The starting design was an 85-residue minibinder that lay with its β-strands against a 2OG-Fe(II) oxygenase from Gammaproteobacteria. All structures and outcomes described here are computed predictions, and none was measured in a laboratory.

Target sequence: MQFVGDYQVDPTLCDDLIALHKACAKQGLVVRGRLGTDQGMVVDKKKKDSYDLGLITVPDALAEQHRLPEFYGALKDCIDQYAEKFPIIKQLGAYHIGESPIIQRYKRGGGYRWPHCERTGLDSTTRMLVWMMYLNDVSDGGGTHFVYQRHTFEARKGRLLVWPSDFTHTHHGVVSKTQEKFIITGWLNFAD

Starting binder sequence: SSATLVSQDHLRLPQNTTMYFLKLRPDDEPPGDDSNTDIHVAPDNPRGFGGARNARKDGDILTFETDAGRFAVDLAANSVEFRRA

Backbone model:
Amino acid sequence: MQFVGDYQVDPTLCDDLIALHKACAKQGLVVRGRLGTDQGMVVDKKKKDSYDLGLITVPDALAEQHRLPEFYGALKDCIDQYAEKFPIIKQLGAYHIGESPIIQRYKRGGGYRWPHCERTGLDSTTRMLVWMMYLNDVSDGGGTHFVYQRHTFEARKGRLLVWPSDFTHTHHGVVSKTQEKFIITGWLNFAD
Amino acid sequence: SSATLVSQDHLRLPQNTTMYFLKLRPDDEPPGDDSNTDIHVAPDNPRGFGGARNARKDGDILTFETDAGRFAVDLAANSVEFRRA
């Protein structure tokens, strides 16, 4: 895929991140995934049916215990590889993780099955790149289909994808009827 | 003063957290990627983060401790002072 970076991260980090989601669920920090509307944030299970942990809510001790700092290091390495492949990125404005990353769980039969992109209007204009890592293998569906690339990436534990946030990379999840799916996802935002 | 700062970078995270990614080489080791130590430091976390403790940033000076000793990194000068424990 021309503009989709596809990297392998140490899969033992995935186990820690799933454990982090479970520990935070016991503390009431996991919520139903929501979509933005003109009426505010709502749950719409037909479009997005996930259980979300926003990483900004995670206590520092739990984050350290579950190796979140090591994940950010691995993410940085993947982003650096992406920027080496597309050197113009180094000439753009400064970027950061400007919005909380989310660990998302989809139950069997759940998914974000409607085509979408990440930069959709004024509220999301700073989103330069999307990144997502699969935290578990899903052998029956579970991947991500990129509509205009005509390609489906399989859900492989530790596979981290990086892609442009705009409409050119419209995508949707592939539902698994038989397996649950965990991912960690976020953006890189222009900082100013 | 017995280390070299091979590379430095950072990534801002939400809630006023900045993570620094430092690659250090002890001065008593030959040059090479295998001799480098990666340290991840978040000075906004007083309990340490990624193996570094008591991390603090004052202007361009990043200070922290590991089991190996105490570090003072000058991010502007791209240099490090290290005092072995």

The binder's first strand ran along a target loop, where Arg12 rested on target His96 and formed a backbone-to-backbone hydrogen bond with target Ile97. Binder Leu11, Leu13 and Pro14 gathered around that isoleucine, while Pro14 and Gln15 met target Ile56. Binder Leu13, Met19, Phe21 and Phe49 covered a helical patch formed by target Pro69, Tyr72, Gly73 and Lys76, and binder Asp9 made a salt bridge with that lysine.

## Round 1: Positions 15, 40 and 47

Q15R+H40K+R47V was a predicted loss for binding. Binder Gln15 had rested on target Ile56, while His40 in the third strand and Arg47 in the fourth had only grazed the target's helices. The variant could not be placed reliably, so its contacts offered no explanation.

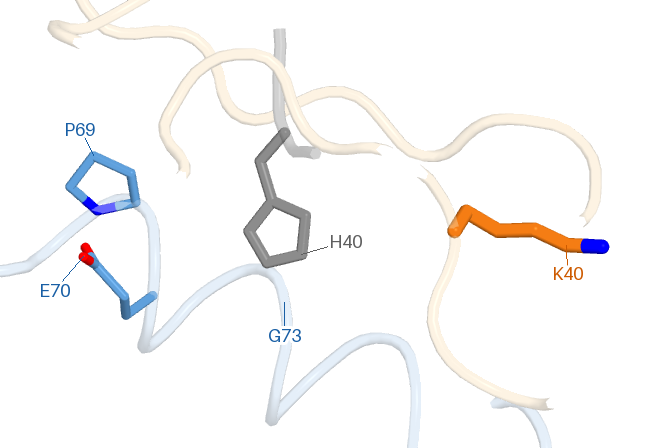
H40K overlaid on the earlier pose, with the old side chain gray, the new one orange, and target Pro69, Glu70 and Gly73 blue. The close-ups each come from a single predicted structure, whose polar contacts are dashed; a bond that most other predictions lack is treated as absent in the text.

## Round 2: Positions 38 and 40

All told, the D38Y+H40K variant was predicted to bind more weakly. In the binder's third strand, Asp38 had lacked a steady partner and His40 had brushed target Pro69, Glu70 and Gly73. No dependable pose emerged, which those faint contacts did not explain.

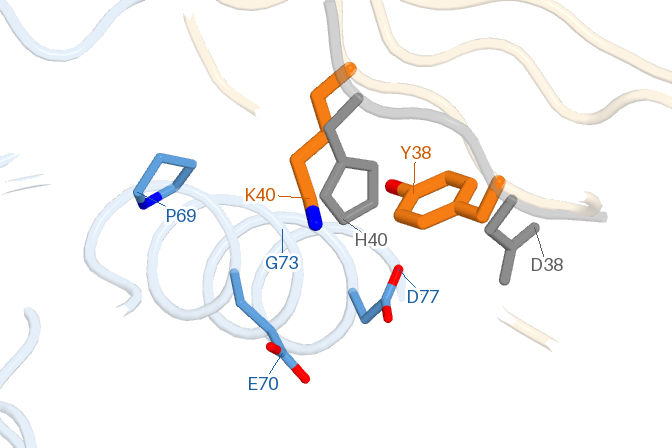
D38Y+H40K beside target Pro69, Glu70, Gly73 and Asp77.

## Round 3: Positions 19, 21 and 49

M19Q+F21I+F49Y registered as a computed regression from the starting design. These binder positions had covered target Pro69, Tyr72 and their neighbours, and the variant's placement was uncertain. Adding polar groups and removing an aromatic ring may have spoiled a largely nonpolar fit.

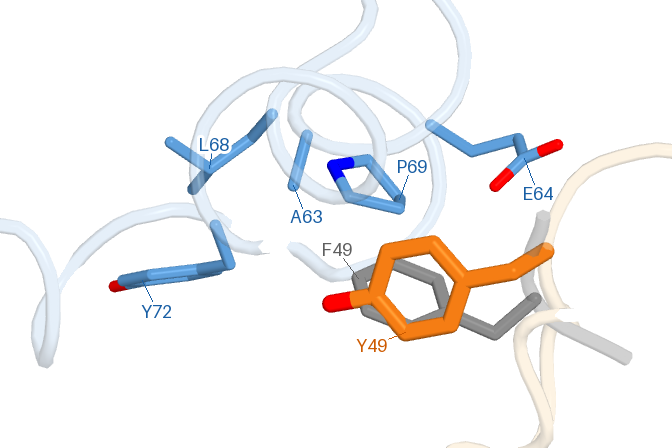
F49Y overlaid on the earlier pose, with target Ala63, Glu64, Leu68, Pro69 and Tyr72.

## Round 4: Positions 37, 38 and 45

With T37V+D38Y+N45R introduced, the predicted verdict was a large improvement. In a binder loop, Asn45 had scarcely reached target Asp60, whereas the longer, positively charged Arg45 formed a salt bridge with it. Binder Val37 and Tyr38, like their predecessors, made no steady contact, and Met19 lost its packing against target Tyr72. The charge pair was a plausible cause, although N45R was not tested alone. This variant became the current lead.

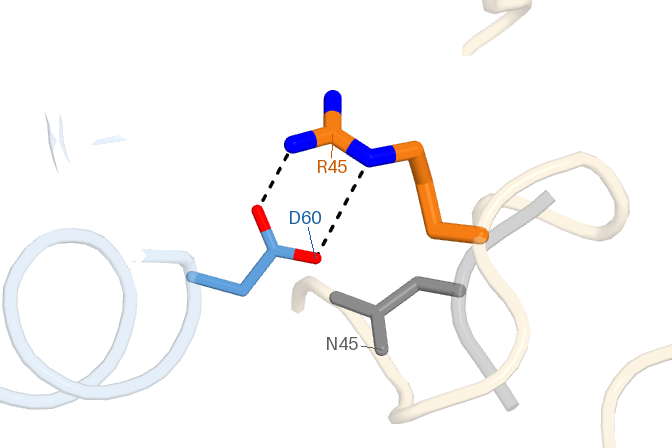
N45R beside target Asp60.

## Round 5: Positions 12, 13 and 49

When R12L+L13V+F49P was introduced into the current lead, predicted binding was greatly weakened. Binder Arg12 had lain against target His96, Leu13 against target Tyr72 and Ile97, and Phe49 against target Ala63, Pro69 and Tyr72. No reliable pose remained. Valine has less reach than leucine, and proline may have disrupted the fourth strand as well as removing its aromatic surface.

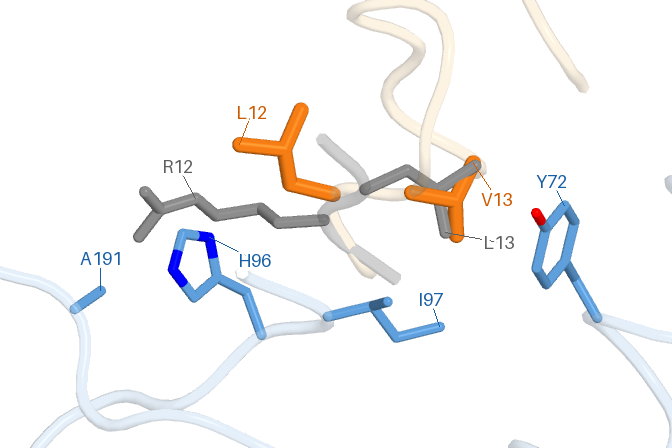
R12L+L13V with target Tyr72, His96, Ile97 and Ala191.

## Round 6: Positions 11 and 49

L11V+F49W was a large loss for modelled binding. Binder Leu11 had spanned target Tyr72 and Ile97, and Phe49 had also met that tyrosine. The variant's position was unresolved, but valine may have fallen short of its partners, or tryptophan crowded the helical surface.

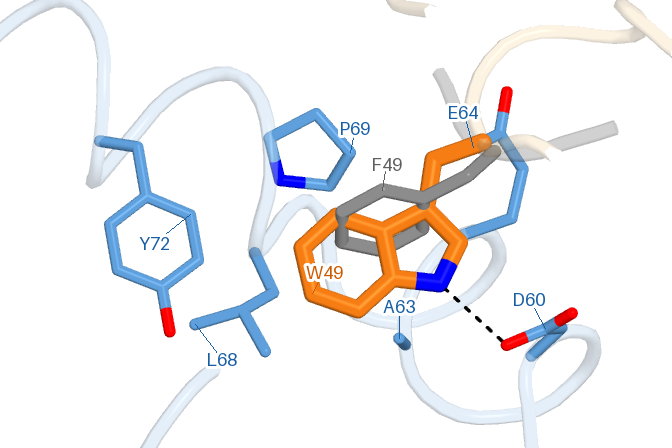
F49W among target Asp60, Ala63, Glu64, Pro69 and Tyr72.

## Round 7: Positions 11 and 21

Overall, the L11V+F21G variant was expected to bind far more weakly. Binder Phe21, in the second strand, had covered target Tyr72, Gly73 and Lys76, where the glycine leaves room for a ring to approach the helix. Removing that ring while shortening binder Leu11 probably stripped away nonpolar packing, and no trustworthy pose was found.

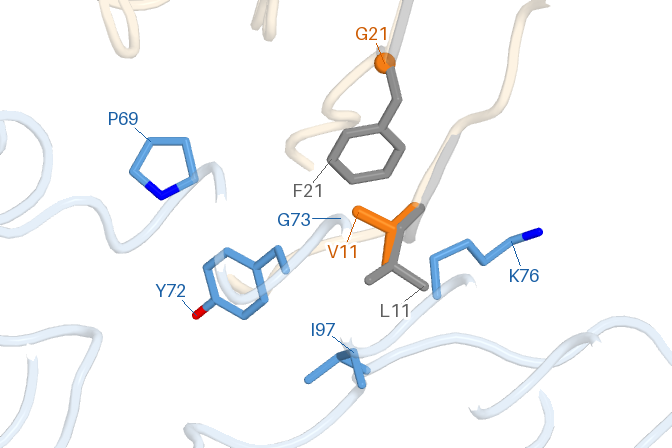
L11V+F21G overlaid on the earlier pose, with target Tyr72, Gly73, Lys76 and Ile97.

## Round 8: Positions 12 and 14

R12G+P14Y marked a steep predicted regression from the current lead. Binder Pro14 had nestled among target Ile56, Ile97 and Glu99, close to the backbone hydrogen bond made by binder Arg12. The variant had no clear placement. A flexible glycine may have loosened the strand, and tyrosine may have been too bulky for the proline's site.

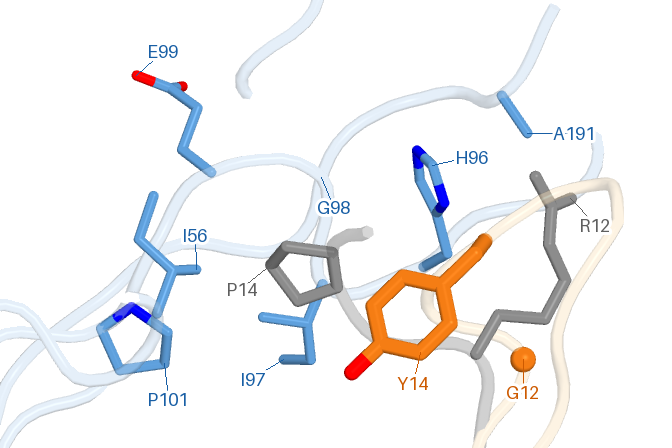
R12G+P14Y overlaid on the earlier pose, with target Ile56, His96, Ile97 and Glu99.

## Round 9: Positions 13, 15 and 51

For L13F+Q15K+G51L, the computed verdict was impairment. Binder Phe13 still met target Tyr72 and Ile97, and Lys15 still met target Ile56, but Leu51 lost the glycine's faint contact with target Glu64. Binder Met19 and Arg47 gained packing against target Tyr72 and Asp60, respectively, while binder Pro14 parted from target Ile56. Larger neighbours may have shifted the proline.

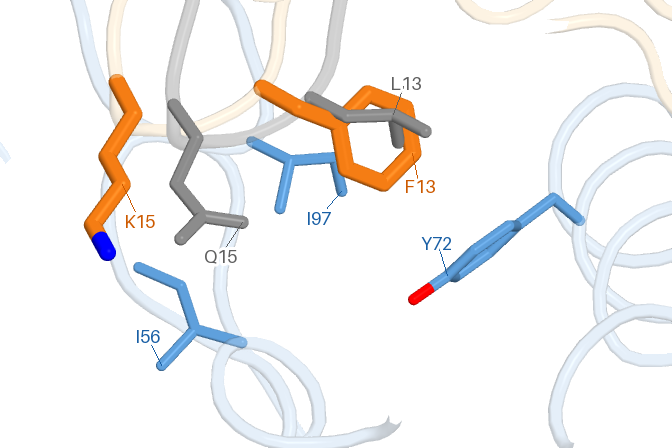
L13F+Q15K with target Ile56, Tyr72 and Ile97.

## Round 10: Position 40

When H40K alone was introduced into the current lead, predicted binding improved. Binder His40 had by now been resting on target Glu70, whereas Lys40 formed a salt bridge with target Asp60. Target Glu64 also gained a salt bridge from binder Arg47 and a hydrogen bond from the backbone of binder Gly50. A flexible, positive side chain appeared to suit this acidic patch, and H40K was carried forward. In the losses of rounds 1 and 2, it had come with other mutations and without binder Arg45.

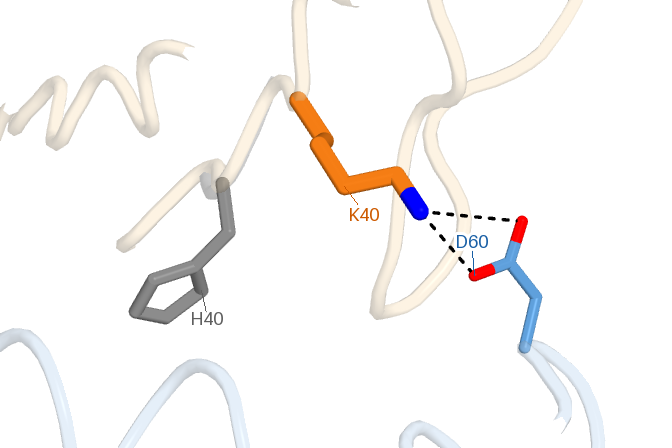
H40K beside target Asp60, with the old binder overlaid on the new pose.

## Round 11: Positions 12, 13 and 21

R12E+L13D+F21W was a heavy predicted loss for binding. No dependable pose remained to show the new contacts. Placing a carboxylate where binder Leu13 had met target Tyr72 and Ile97 was probably costly, although the charge reversal beside target His96 or the larger ring over target Gly73 could have contributed.

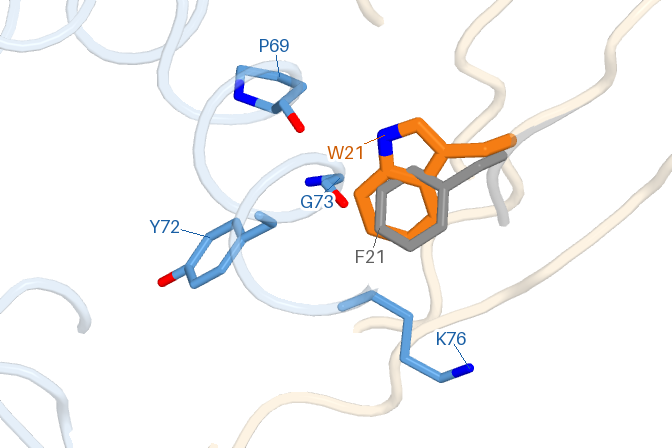
F21W overlaid on the earlier pose, with target Pro69, Tyr72, Gly73 and Lys76.

## Round 12: Positions 21 and 51

Taken as a whole, the F21D+G51P variant was predicted to bind far more weakly. A small acid replaced the binder's ring over target Tyr72, Gly73 and Lys76, and a rigid proline entered the binder loop near target Glu64. Lost packing or loop strain could explain why the variant found no secure placement.

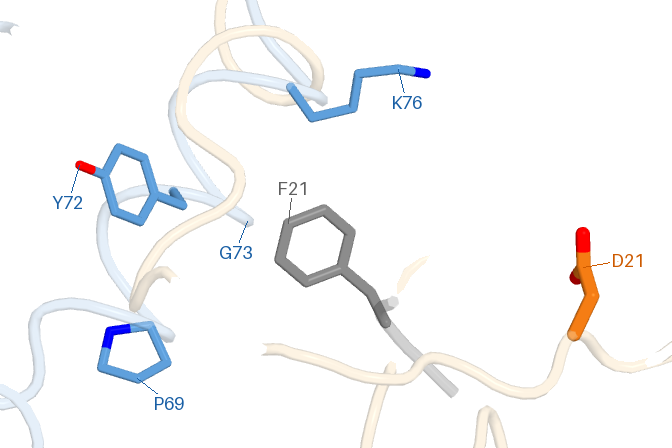
F21D overlaid on the earlier pose, with target Pro69, Tyr72, Gly73 and Lys76.

## Round 13: Positions 29 and 47

E29Q+R47V registered as a predicted improvement on the current lead. Binder position 47 exchanged a salt bridge with target Glu64 for packing against target Asp60, while loop position 29 had no steady target contact before or after. Valine favors strands and may have eased the crowding of positive charge near binder Lys40 and Arg45, both absent when R47V appeared in round 1. Neither mutation was tested alone, and both were kept.

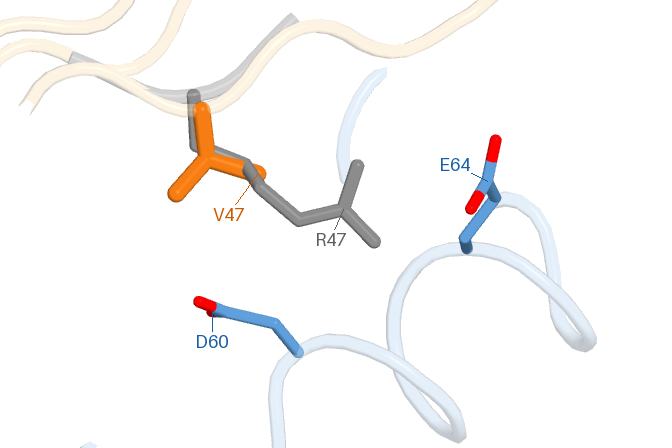
R47V with target Asp60 and Glu64.

## Round 14: Positions 21 and 49

With F21D+F49W introduced, the modelled verdict was severe impairment. Binder Asp21 merely grazed target Gly73, giving up the phenylalanine's packing across target Tyr72, Gly73 and Lys76. Binder Trp49 stayed on target Pro69 and traded target Glu64 for Tyr72, which binder Met19 also regained. These new contacts apparently could not compensate for the missing ring.

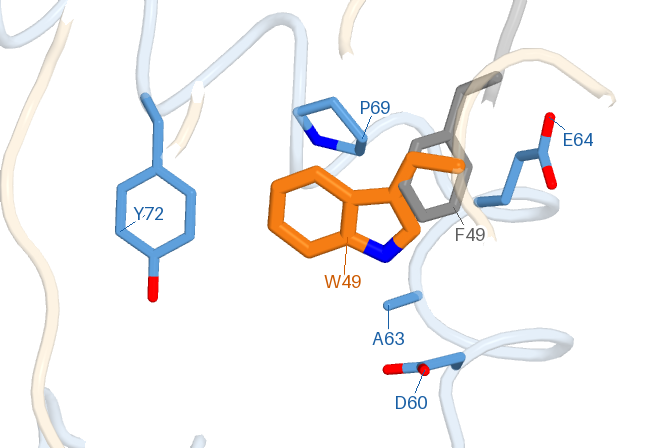
F49W with target Asp60, Ala63, Glu64, Pro69 and Tyr72.

## Round 15: Positions 9, 12 and 40

When D9E+R12E+K40G was introduced, predicted binding was weakened. Binder Glu9 kept the salt bridge to target Lys76 but no longer packed against it, and remained near the like charge of target Asp80. Binder Glu12 preserved both the contact with target His96 and the backbone bond to target Ile97. Binder Gly40 lost the salt bridge to target Asp60, a likely though unproven cause of the decline.

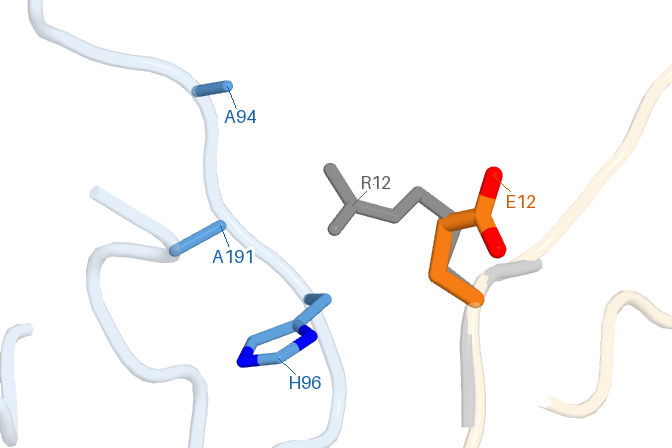
R12E beside target Ala94, His96 and Ala191.

## Round 16: Positions 10, 36 and 47

H10E+N36R+V47R was a loss for computed binding. Binder position 10 still only brushed target Lys76, and position 36 still lacked a steady partner. Binder Arg47 packed against target Asp60 and recovered its salt bridge with target Glu64, so the contacts did not explain the loss. As in round 13, the design with valine fared better, though other mutations again clouded the comparison.

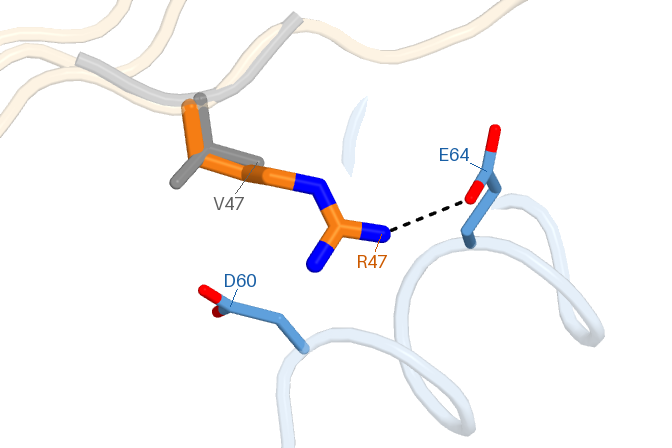
V47R with target Asp60 and Glu64.

## Round 17: Positions 11, 77 and 78

All told, the L11M+A77R+N78S variant was predicted to bind about as well as the current lead. Binder Met11 kept the leucine's contacts with target Tyr72 and Ile97 and also reached target Leu75 and Lys76, while binder positions 77 and 78 remained without steady contacts. Methionine seemed an acceptable substitute, but the mutations were not retained.

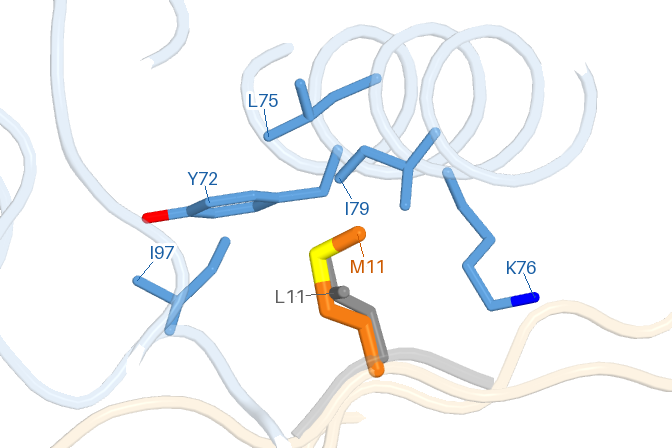
L11M among target Tyr72, Leu75, Lys76, Ile79 and Ile97.

## What the target asks of a binder

The best design came from round 13 and carried E29Q+T37V+D38Y+H40K+N45R+R47V. It was predicted to bind far better than the starting design, with a confidently modelled interface in which binder Tyr38 now lay against target Pro69 and Glu70.

Final binder sequence: SSATLVSQDHLRLPQNTTMYFLKLRPDDQPPGDDSNVYIKVAPDRPVGFGGARNARKDGDILTFETDAGRFAVDLAANSVEFRRA

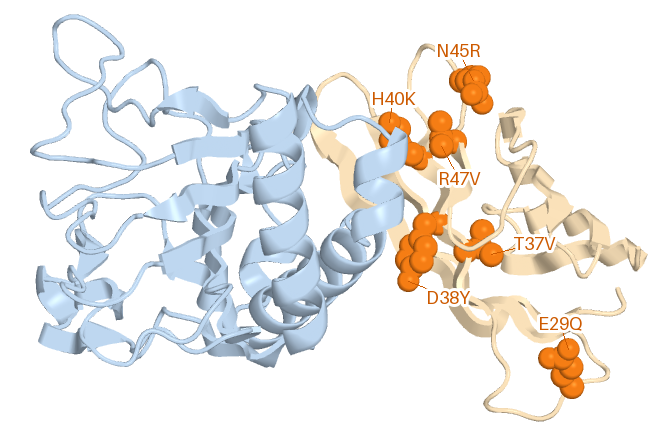
The final complex, with the target pale blue, the binder pale orange and the side chains that differ from the start as orange spheres.

The predictions favored preserving the nonpolar center of the interface: leucine or methionine at binder position 11, Leu13 and Pro14 around target Ile97, and the backbone hydrogen bond from binder position 12. Over the target helix from Pro69 to Lys76, they favored keeping binder Met19, Phe21 and Phe49. Gains accompanied changes facing target Asp60, where the preferred binder combination was positive Lys40 and Arg45 with a compact Val47. The best design also kept an acid at binder position 9, opposite target Lys76.

Most mutations were tested in groups, so these preferences remain inferences. Within that limit, the predictions argued against acids at binder positions 13 and 21, glycine at 12, 21 or 40, proline at 49 or 51, and marked shrinking or enlargement of the side chains surrounding target Tyr72 and Ile97.